Editing a nanobody against a DUF4254 protein

The target was a DUF4254 domain-containing protein from Gemmatimonadota.

Target sequence: MAETVGSLADKLSIVELKIYHMQEQADRADADAEFRARCLDRLSVLRAQRDDLAEELTTLLADVASGRVVPKVYRQFKMYNDPQYRAPS

Starting nanobody, numbered sequentially along the chain: QVQLQESGGGLVQPGGSLRLSCIASGRTSGLLAMGWFRQVPGKERTFVSGIGLGLGSTYYVNSVKGRFTISRDRAKNTVYLQMNSLKPEDTAVYYCAAHSFSERKTYWGQGTQVTVSS

Computed backbone of the complex, before any changes:
């Protein structure tokens, strides 16, 4: 499925939920070094996923602002210029 | 402050169904996501399913995909986990969690036991 601004924002929020949970696990006073190391490895993966989603959202927002993508929620009635005037550069 | 209250756990046979509920109360306007984690005694608590509180996009760990459905009732500040085709490996304490971006904090419920056994 194609992503929307809302779906990416939802994905980011759920990844944040996972990150905060894993950080709490890593910070447990009863965590031994091996458990803490596993948590940190998982955190590095989750943070990379968050960064990728944030980049994807940033790109989508730029595409929406430029008119290259028309948001599902906001149907713009031909705010673009007539195509016969605009040649691809 | 956000308070989370789970309900709906119980004992069920393999192949059975349960529906978990989680009611959020307090200062809930800052919550951006809610979800379910589960913990088997002696093991770490793990993610099961989440729902974004914007559009209601849903996410599932692979082991429950197709069997569990997360949903919400925005008016009641309640999130549900419909668990179908339950297996013995689904036995765990299920915890509701909610994430507040503005507070940079995750809130947890007290948990509800789900036991799948013949």
């Amino acid at each position: 499925m194609a992503e929307t601004v809302g779906s990416l924002a939802d994905k980011l929020s759920i990844v944040e939920l996972k990150i905060y949970h894993m950080q709490e696990q890593a910070d447990r006073a009863d965590a031994d070094a091996e458990f803490r190391a596993r948590c940190l490895d998982r955190l590095s993966v989750l943070r990379a996923q968050r960064d990728d989603l944030a980049e994807e959202l940033t790109t989508l927002l730029a595409d929406v602002a430029s008119g290259r993508v028309v948001p599902k929620v906001y149907r713009q009635f031909k705010m673009y210029n007539d195509p016969q005037y605009r040649a691809p550069s | 402050q956000v308070q989370l209250q789970e309900s709906g756990g119980g004992l069920v046979q393999p192949g059975g169904s349960l529906r978990l509920s989680c009611i959020a109360s307090g200062r809930t306007s800052g919550l951006l996501a809610m979800g379910w984690f589960r913990q088997v005694p002696g093991k770490e608590r793990t993610f099961v399913s989440g729902i974004g509180l914007g559009l209601g996009s849903t996410y599932y760990v692979n082991s429950v995909k197709g069997r569990f459905t997360i949903s919400r009732d925005r008016a009641k500040n309640t999130v549900y986990l419909q668990m179908n085709s339950l297996k013995p490996e689904d036995t765990a304490v299920y915890y509701c969690a909610a994430h507040s971006f503005s507070e940079r904090k995750t809130y947890w419920g007290q948990g509800t036991q789900v036991t799948v056994s013949s």

All structures and binding changes were predicted and scored by computer, with nothing measured at the bench.

1. The first candidate changed the binder's phenylalanine 101 to serine, in CDR3, and was predicted to bind better. Neither residue made a consistent contact with the target, so the contacts did not explain the gain. This candidate became the parent, the design on which further edits were made.

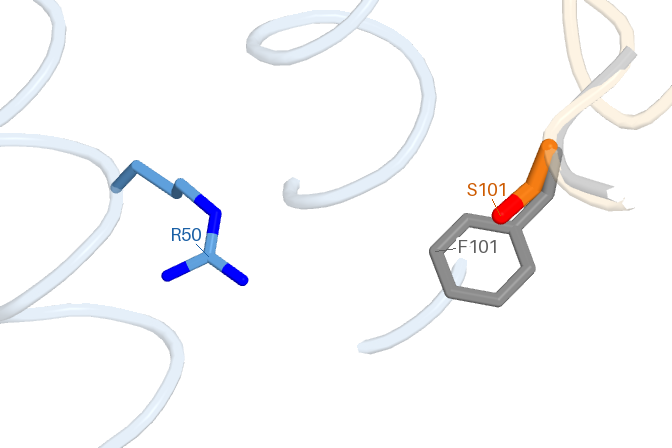
Phenylalanine 101 to serine with target Arg50, showing the old side chain in gray, the new one in orange and the target in blue. In every panel, a dashed line is a polar contact in that particular model; the text goes by what most predictions agree on, which may be fewer bonds.

2. With leucine 55 to serine, in CDR2, predicted affinity fell sharply. Serine kept leucine's packing against target Gly6 and its backbone hydrogen bond to target Asp10, and added hydrogen bonds to both. Binder Thr106 also gained contact with target Leu17. The contacts left the loss unexplained, and the extra hydrogen bonds were a poor guide to the outcome.

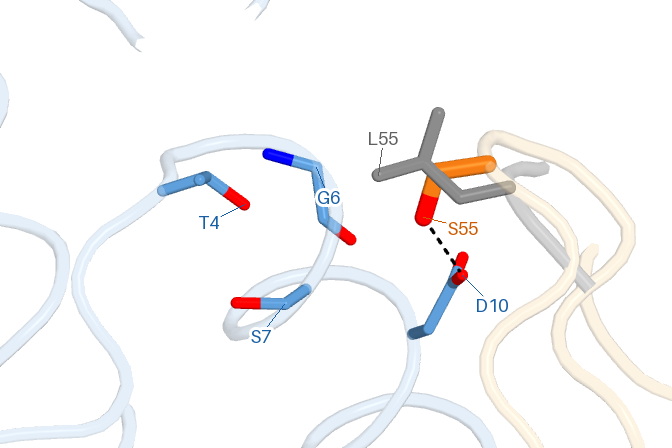
Leucine 55 to serine, with target Thr4, Gly6, Ser7 and Asp10.

3. Changing histidine 99 to leucine, in CDR3, gave a candidate superior by the score. Histidine had rested against Glu16, Leu17 and Tyr20 on a target helix. Leucine kept these contacts and also reached target Ser13, although binder Ala33 lost its packing against target Ile14. A branched, nonpolar side chain probably fitted this partly hydrophobic surface better than a polar ring. The edit was carried forward.

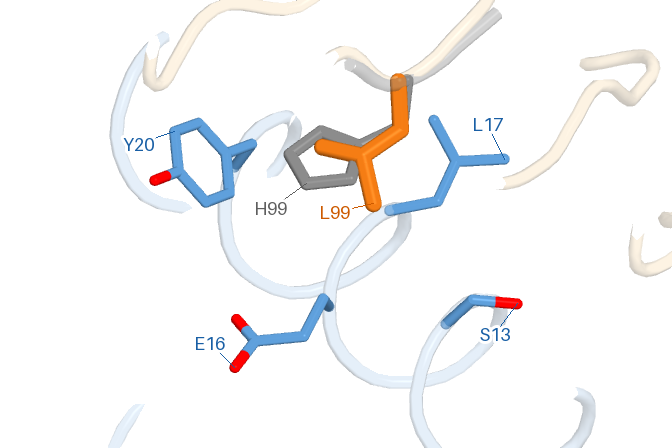
Histidine 99 to leucine, with target Ser13, Glu16, Leu17 and Tyr20.

4. The candidate with leucine 99 to serine was predicted to bind much worse. Serine still met target Leu17 and Tyr20 but no longer reached Ser13 or Glu16, and binder Arg45 lost a hydrogen bond to target His21. The small polar side chain probably covered too little of the helix.

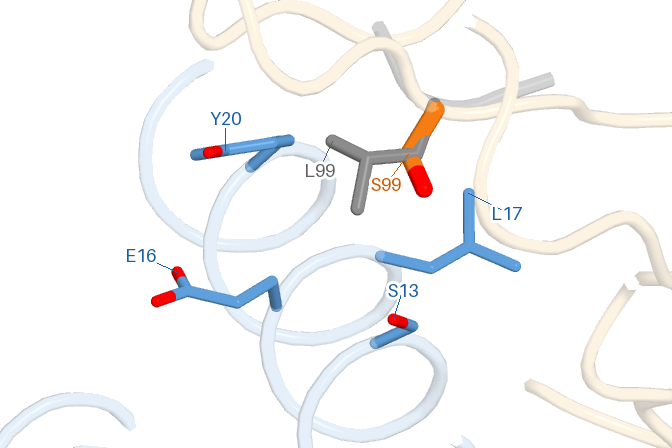
Leucine 99 to serine, with target Ser13, Glu16, Leu17 and Tyr20.

5. Arginine 104 to methionine, in CDR3, was inferior by the score. Arginine had lain against target Tyr20, whereas methionine only grazed it, and binder Tyr59 lost contact with target Lys11. A long, positively charged side chain can pair favorably with an aromatic ring, which may have been arginine's advantage.

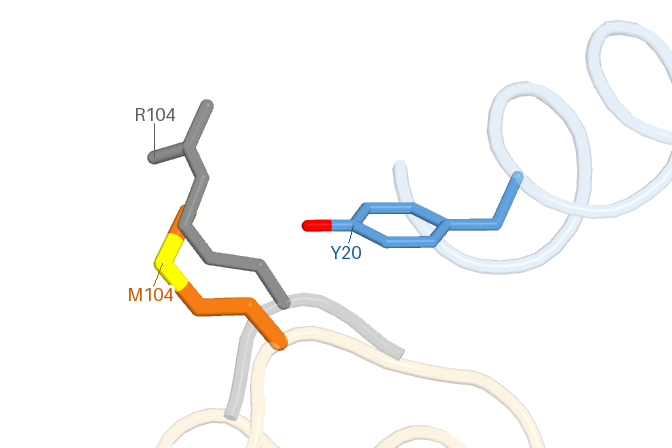
Arginine 104 to methionine, with target Tyr20.

6. This candidate combined leucine 55 to serine, serine 100 to aspartate and arginine 104 to lysine, and predicted affinity fell steeply. Binder Ser55 kept its contacts with target Gly6 and Asp10 but lost the one that leucine made with Ser7 in this parent. Position 100 had no stable target contact before or after, and Lys104 still leaned on target Tyr20. The serine edit had been costly alone in candidate 2, but the loss here could not be assigned to any one edit.

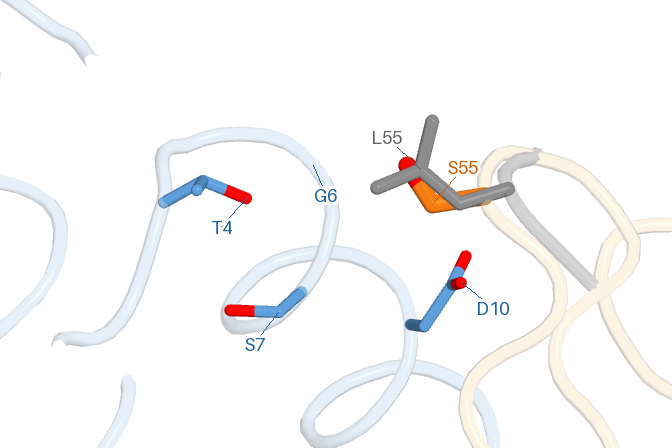
Leucine 55 to serine, with target Thr4, Gly6, Ser7 and Asp10.

7. Leucine 32 to alanine in CDR1 came with glycine 54 to alanine and glycine 56 to asparagine in CDR2, and predicted affinity rose. Position 32 lost its backbone hydrogen bond to target Ser13. Positions 54 and 56 kept theirs to target Asp10, and the backbone of binder Leu53 now bonded to it too. Replacing flexible glycines may have steadied the loop around this acidic residue, although no edit was tested separately. The candidate became the new parent.

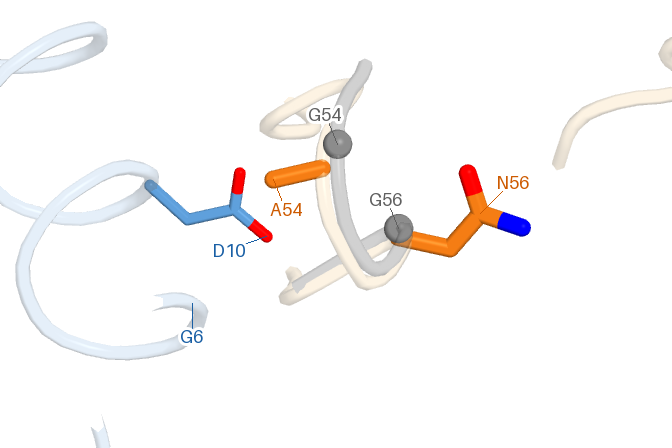
Glycine 54 to alanine and glycine 56 to asparagine, with target Gly6 and Asp10.

8. Glycine 52 to histidine, in CDR2, was far inferior by the score. Glycine had only brushed target Asp10 and Ile14. The candidate could not be placed reliably on the target, so its contacts were unknown. A side chain here may have crowded the helix or disturbed a loop shape that needed glycine.

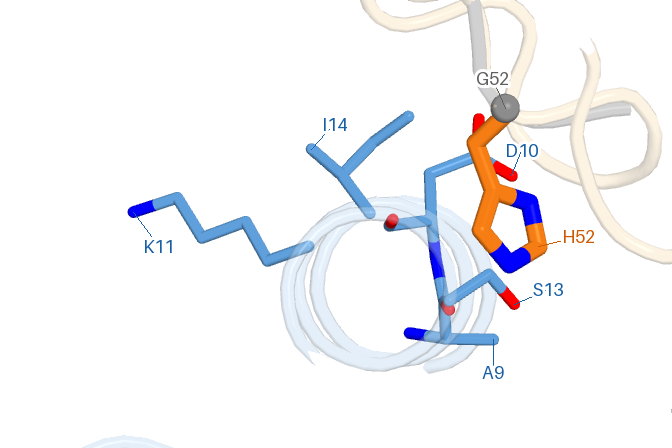
Glycine 52 to histidine, overlaid on the parent's pose, with target Ala9, Asp10, Lys11, Ser13 and Ile14.

9. After the edit of leucine 99 to lysine, the nanobody was predicted to bind worse. Lysine kept the packing against target Glu16, Leu17 and Tyr20 and formed a salt bridge with Glu16, but lost Ser13. The charge pair apparently did not make up for leucine's fit, perhaps because charged groups must shed water to enter an interface.

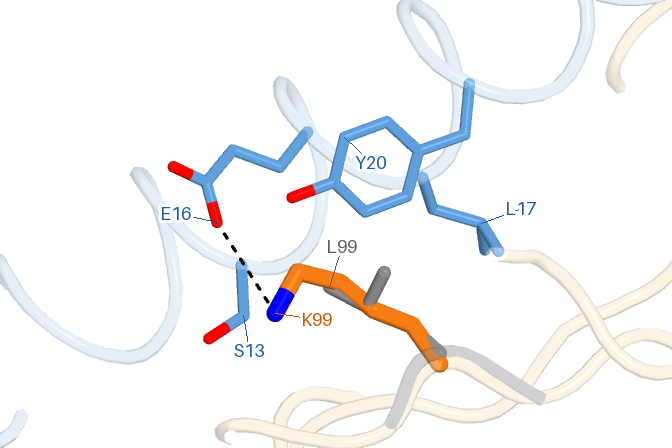
Leucine 99 to lysine, with target Ser13, Glu16, Leu17 and Tyr20.

10. Together, glycine 52 to asparagine, leucine 55 to serine and asparagine 56 to aspartate brought a large fall in predicted affinity. The parent's loop had held target Asp10 and touched Gly6 and Ser7, but the candidate had no dependable binding position. Losing binder Gly52 was a plausible cause, given candidate 8, and the new aspartate might also have repelled target Asp10. The effects could not be separated.

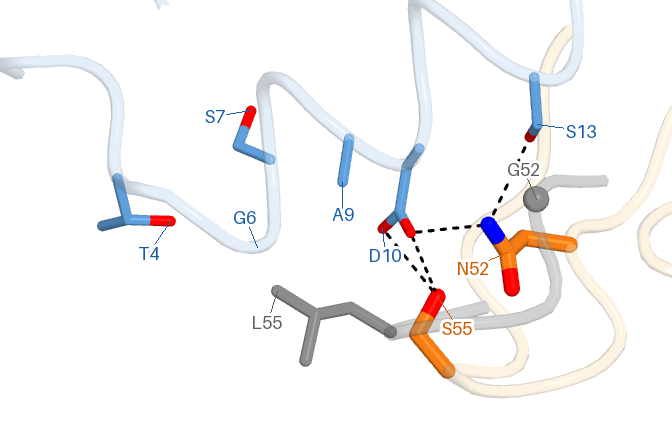
Leucine 55 to serine and glycine 52 to asparagine, with target residues including Gly6, Ser7, Asp10 and Ser13.

11. Alanine 54 to arginine left predicted affinity about unchanged. Arginine preserved the backbone hydrogen bond to target Asp10 and added packing against Gly6. This suggested that the position contributed mainly through its backbone and had room for a long side chain. The parent kept alanine.

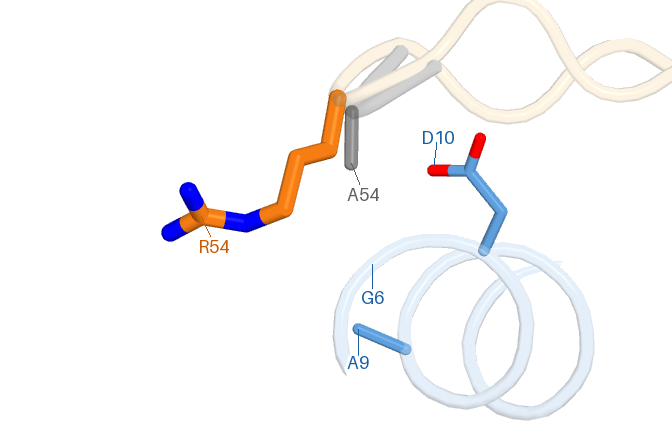
Alanine 54 to arginine, with target Gly6, Ala9 and Asp10.

12. Leucine 55 to serine, now made alone on the current parent, was about level by the score. Serine lost contact with target Ser7 but kept Gly6 and the backbone hydrogen bond to Asp10. The same edit had been very costly in candidate 2, so the intervening edits, possibly those at binder positions 54 and 56, seemed to have made leucine less important. The parent was retained.

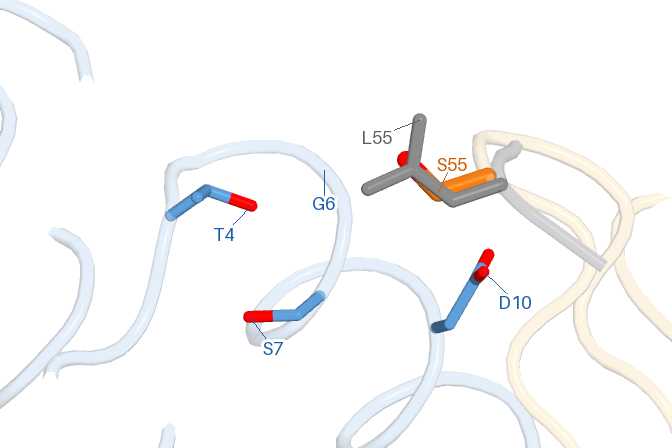
Leucine 55 to serine, with target Thr4, Gly6, Ser7 and Asp10.

13. The candidate with leucine 55 to isoleucine was predicted to bind about as well as the parent. Similar in size and equally nonpolar, isoleucine reproduced the packing against target Gly6 and Ser7 and the backbone hydrogen bond to Asp10. The edit was not carried forward.

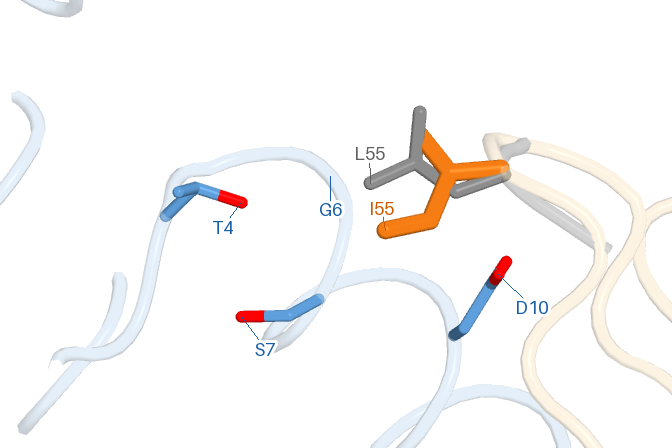
Leucine 55 to isoleucine, with target Thr4, Gly6, Ser7 and Asp10.

14. With leucine 99 to arginine, predicted affinity fell. Arginine stayed against target Leu17 and Tyr20 but lost Ser13 and Glu16, and formed no salt bridge. Like histidine, serine and lysine at this position, it missed target Ser13, supporting the inference that leucine's shape suited the patch best.

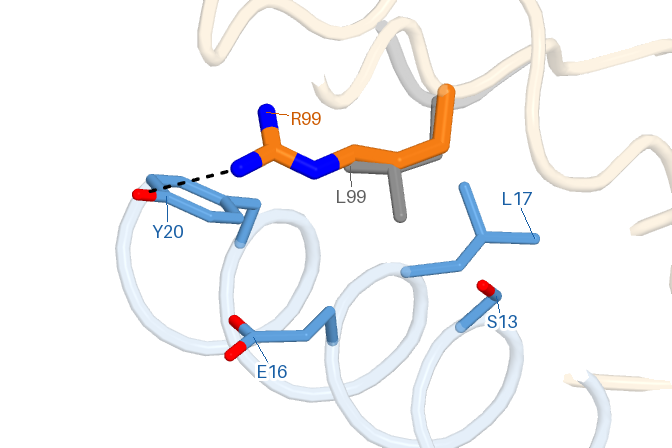
Leucine 99 to arginine, with target Ser13, Glu16, Leu17 and Tyr20.

15. A candidate combining glycine 52 to asparagine, alanine 54 to lysine and leucine 99 to serine was predicted to bind far worse. Its placement was too uncertain to show what became of the contacts with target Asp10 and the patch around Leu17. Replacing binder Gly52 and putting serine at 99 had each been damaging alone, making them likelier causes than the lysine.

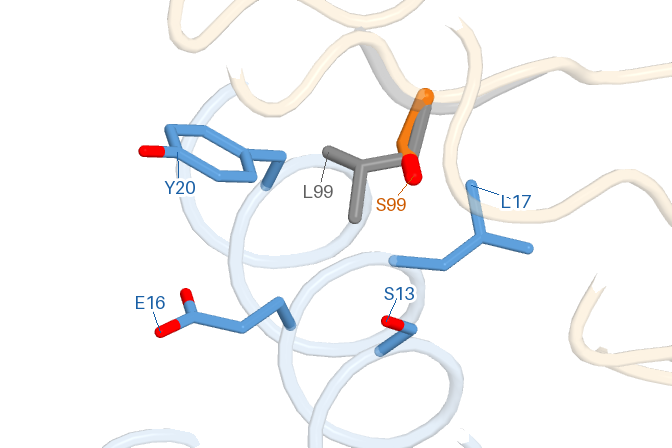
Leucine 99 to serine, overlaid on the parent's pose, with target Ser13, Glu16, Leu17 and Tyr20.

16. Isoleucine 51 to tryptophan, in CDR2, was inferior by the score. Both residues made only glancing contact with target Ile14, so the contacts offered no explanation. The bulky ring may have disturbed the nanobody's own packing at the base of the loop.

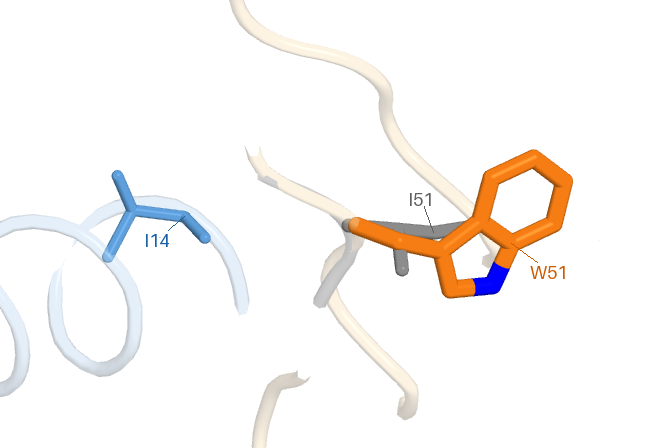
Isoleucine 51 to tryptophan, with target Ile14.

The best design was candidate 7, which carried leucine 32 to alanine, glycine 54 to alanine, glycine 56 to asparagine, histidine 99 to leucine and phenylalanine 101 to serine. It was predicted to bind far better than the starting nanobody, and its interface was modelled with confidence.

Final sequence: QVQLQESGGGLVQPGGSLRLSCIASGRTSGLAAMGWFRQVPGKERTFVSGIGLALNSTYYVNSVKGRFTISRDRAKNTVYLQMNSLKPEDTAVYYCAALSSSERKTYWGQGTQVTVSS

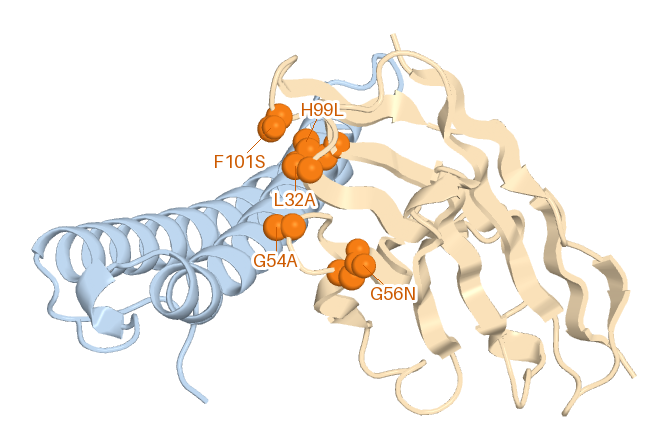
The final complex, with the target in pale blue, the binder in pale orange and the side chains that differ from the start as orange spheres.

The predictions favored a CDR2 loop that held target Asp10 through backbone hydrogen bonds from binder residues 53 to 57, helped by the Ser57 hydroxyl. They favored glycine at 52 and isoleucine over tryptophan at 51. Position 54 accepted alanine or arginine, while leucine or isoleucine was the safer choice at 55, where serine was tolerated only in the final background. In CDR3, they favored nonpolar leucine at 99, spanning target Ser13, Glu16, Leu17 and Tyr20, along with serine over phenylalanine at 101 and arginine over methionine at 104.

The rest of the modelled interface was never edited, so its preferences remained untested. Binder Ala33 met target Ser13, and the binder's aromatic Phe37, Phe47 and Tyr59 lined the target helix from Asp10 to His21. Binder Arg45 and Trp108 hydrogen-bonded to target His21 and Glu24 respectively, and binder Glu44 formed salt bridges with target Arg38 and Arg42.

The predictions argued against a side chain at binder position 52, a bulky ring at 51, and polar or positively charged residues at 99, even when a salt bridge to target Glu16 could form.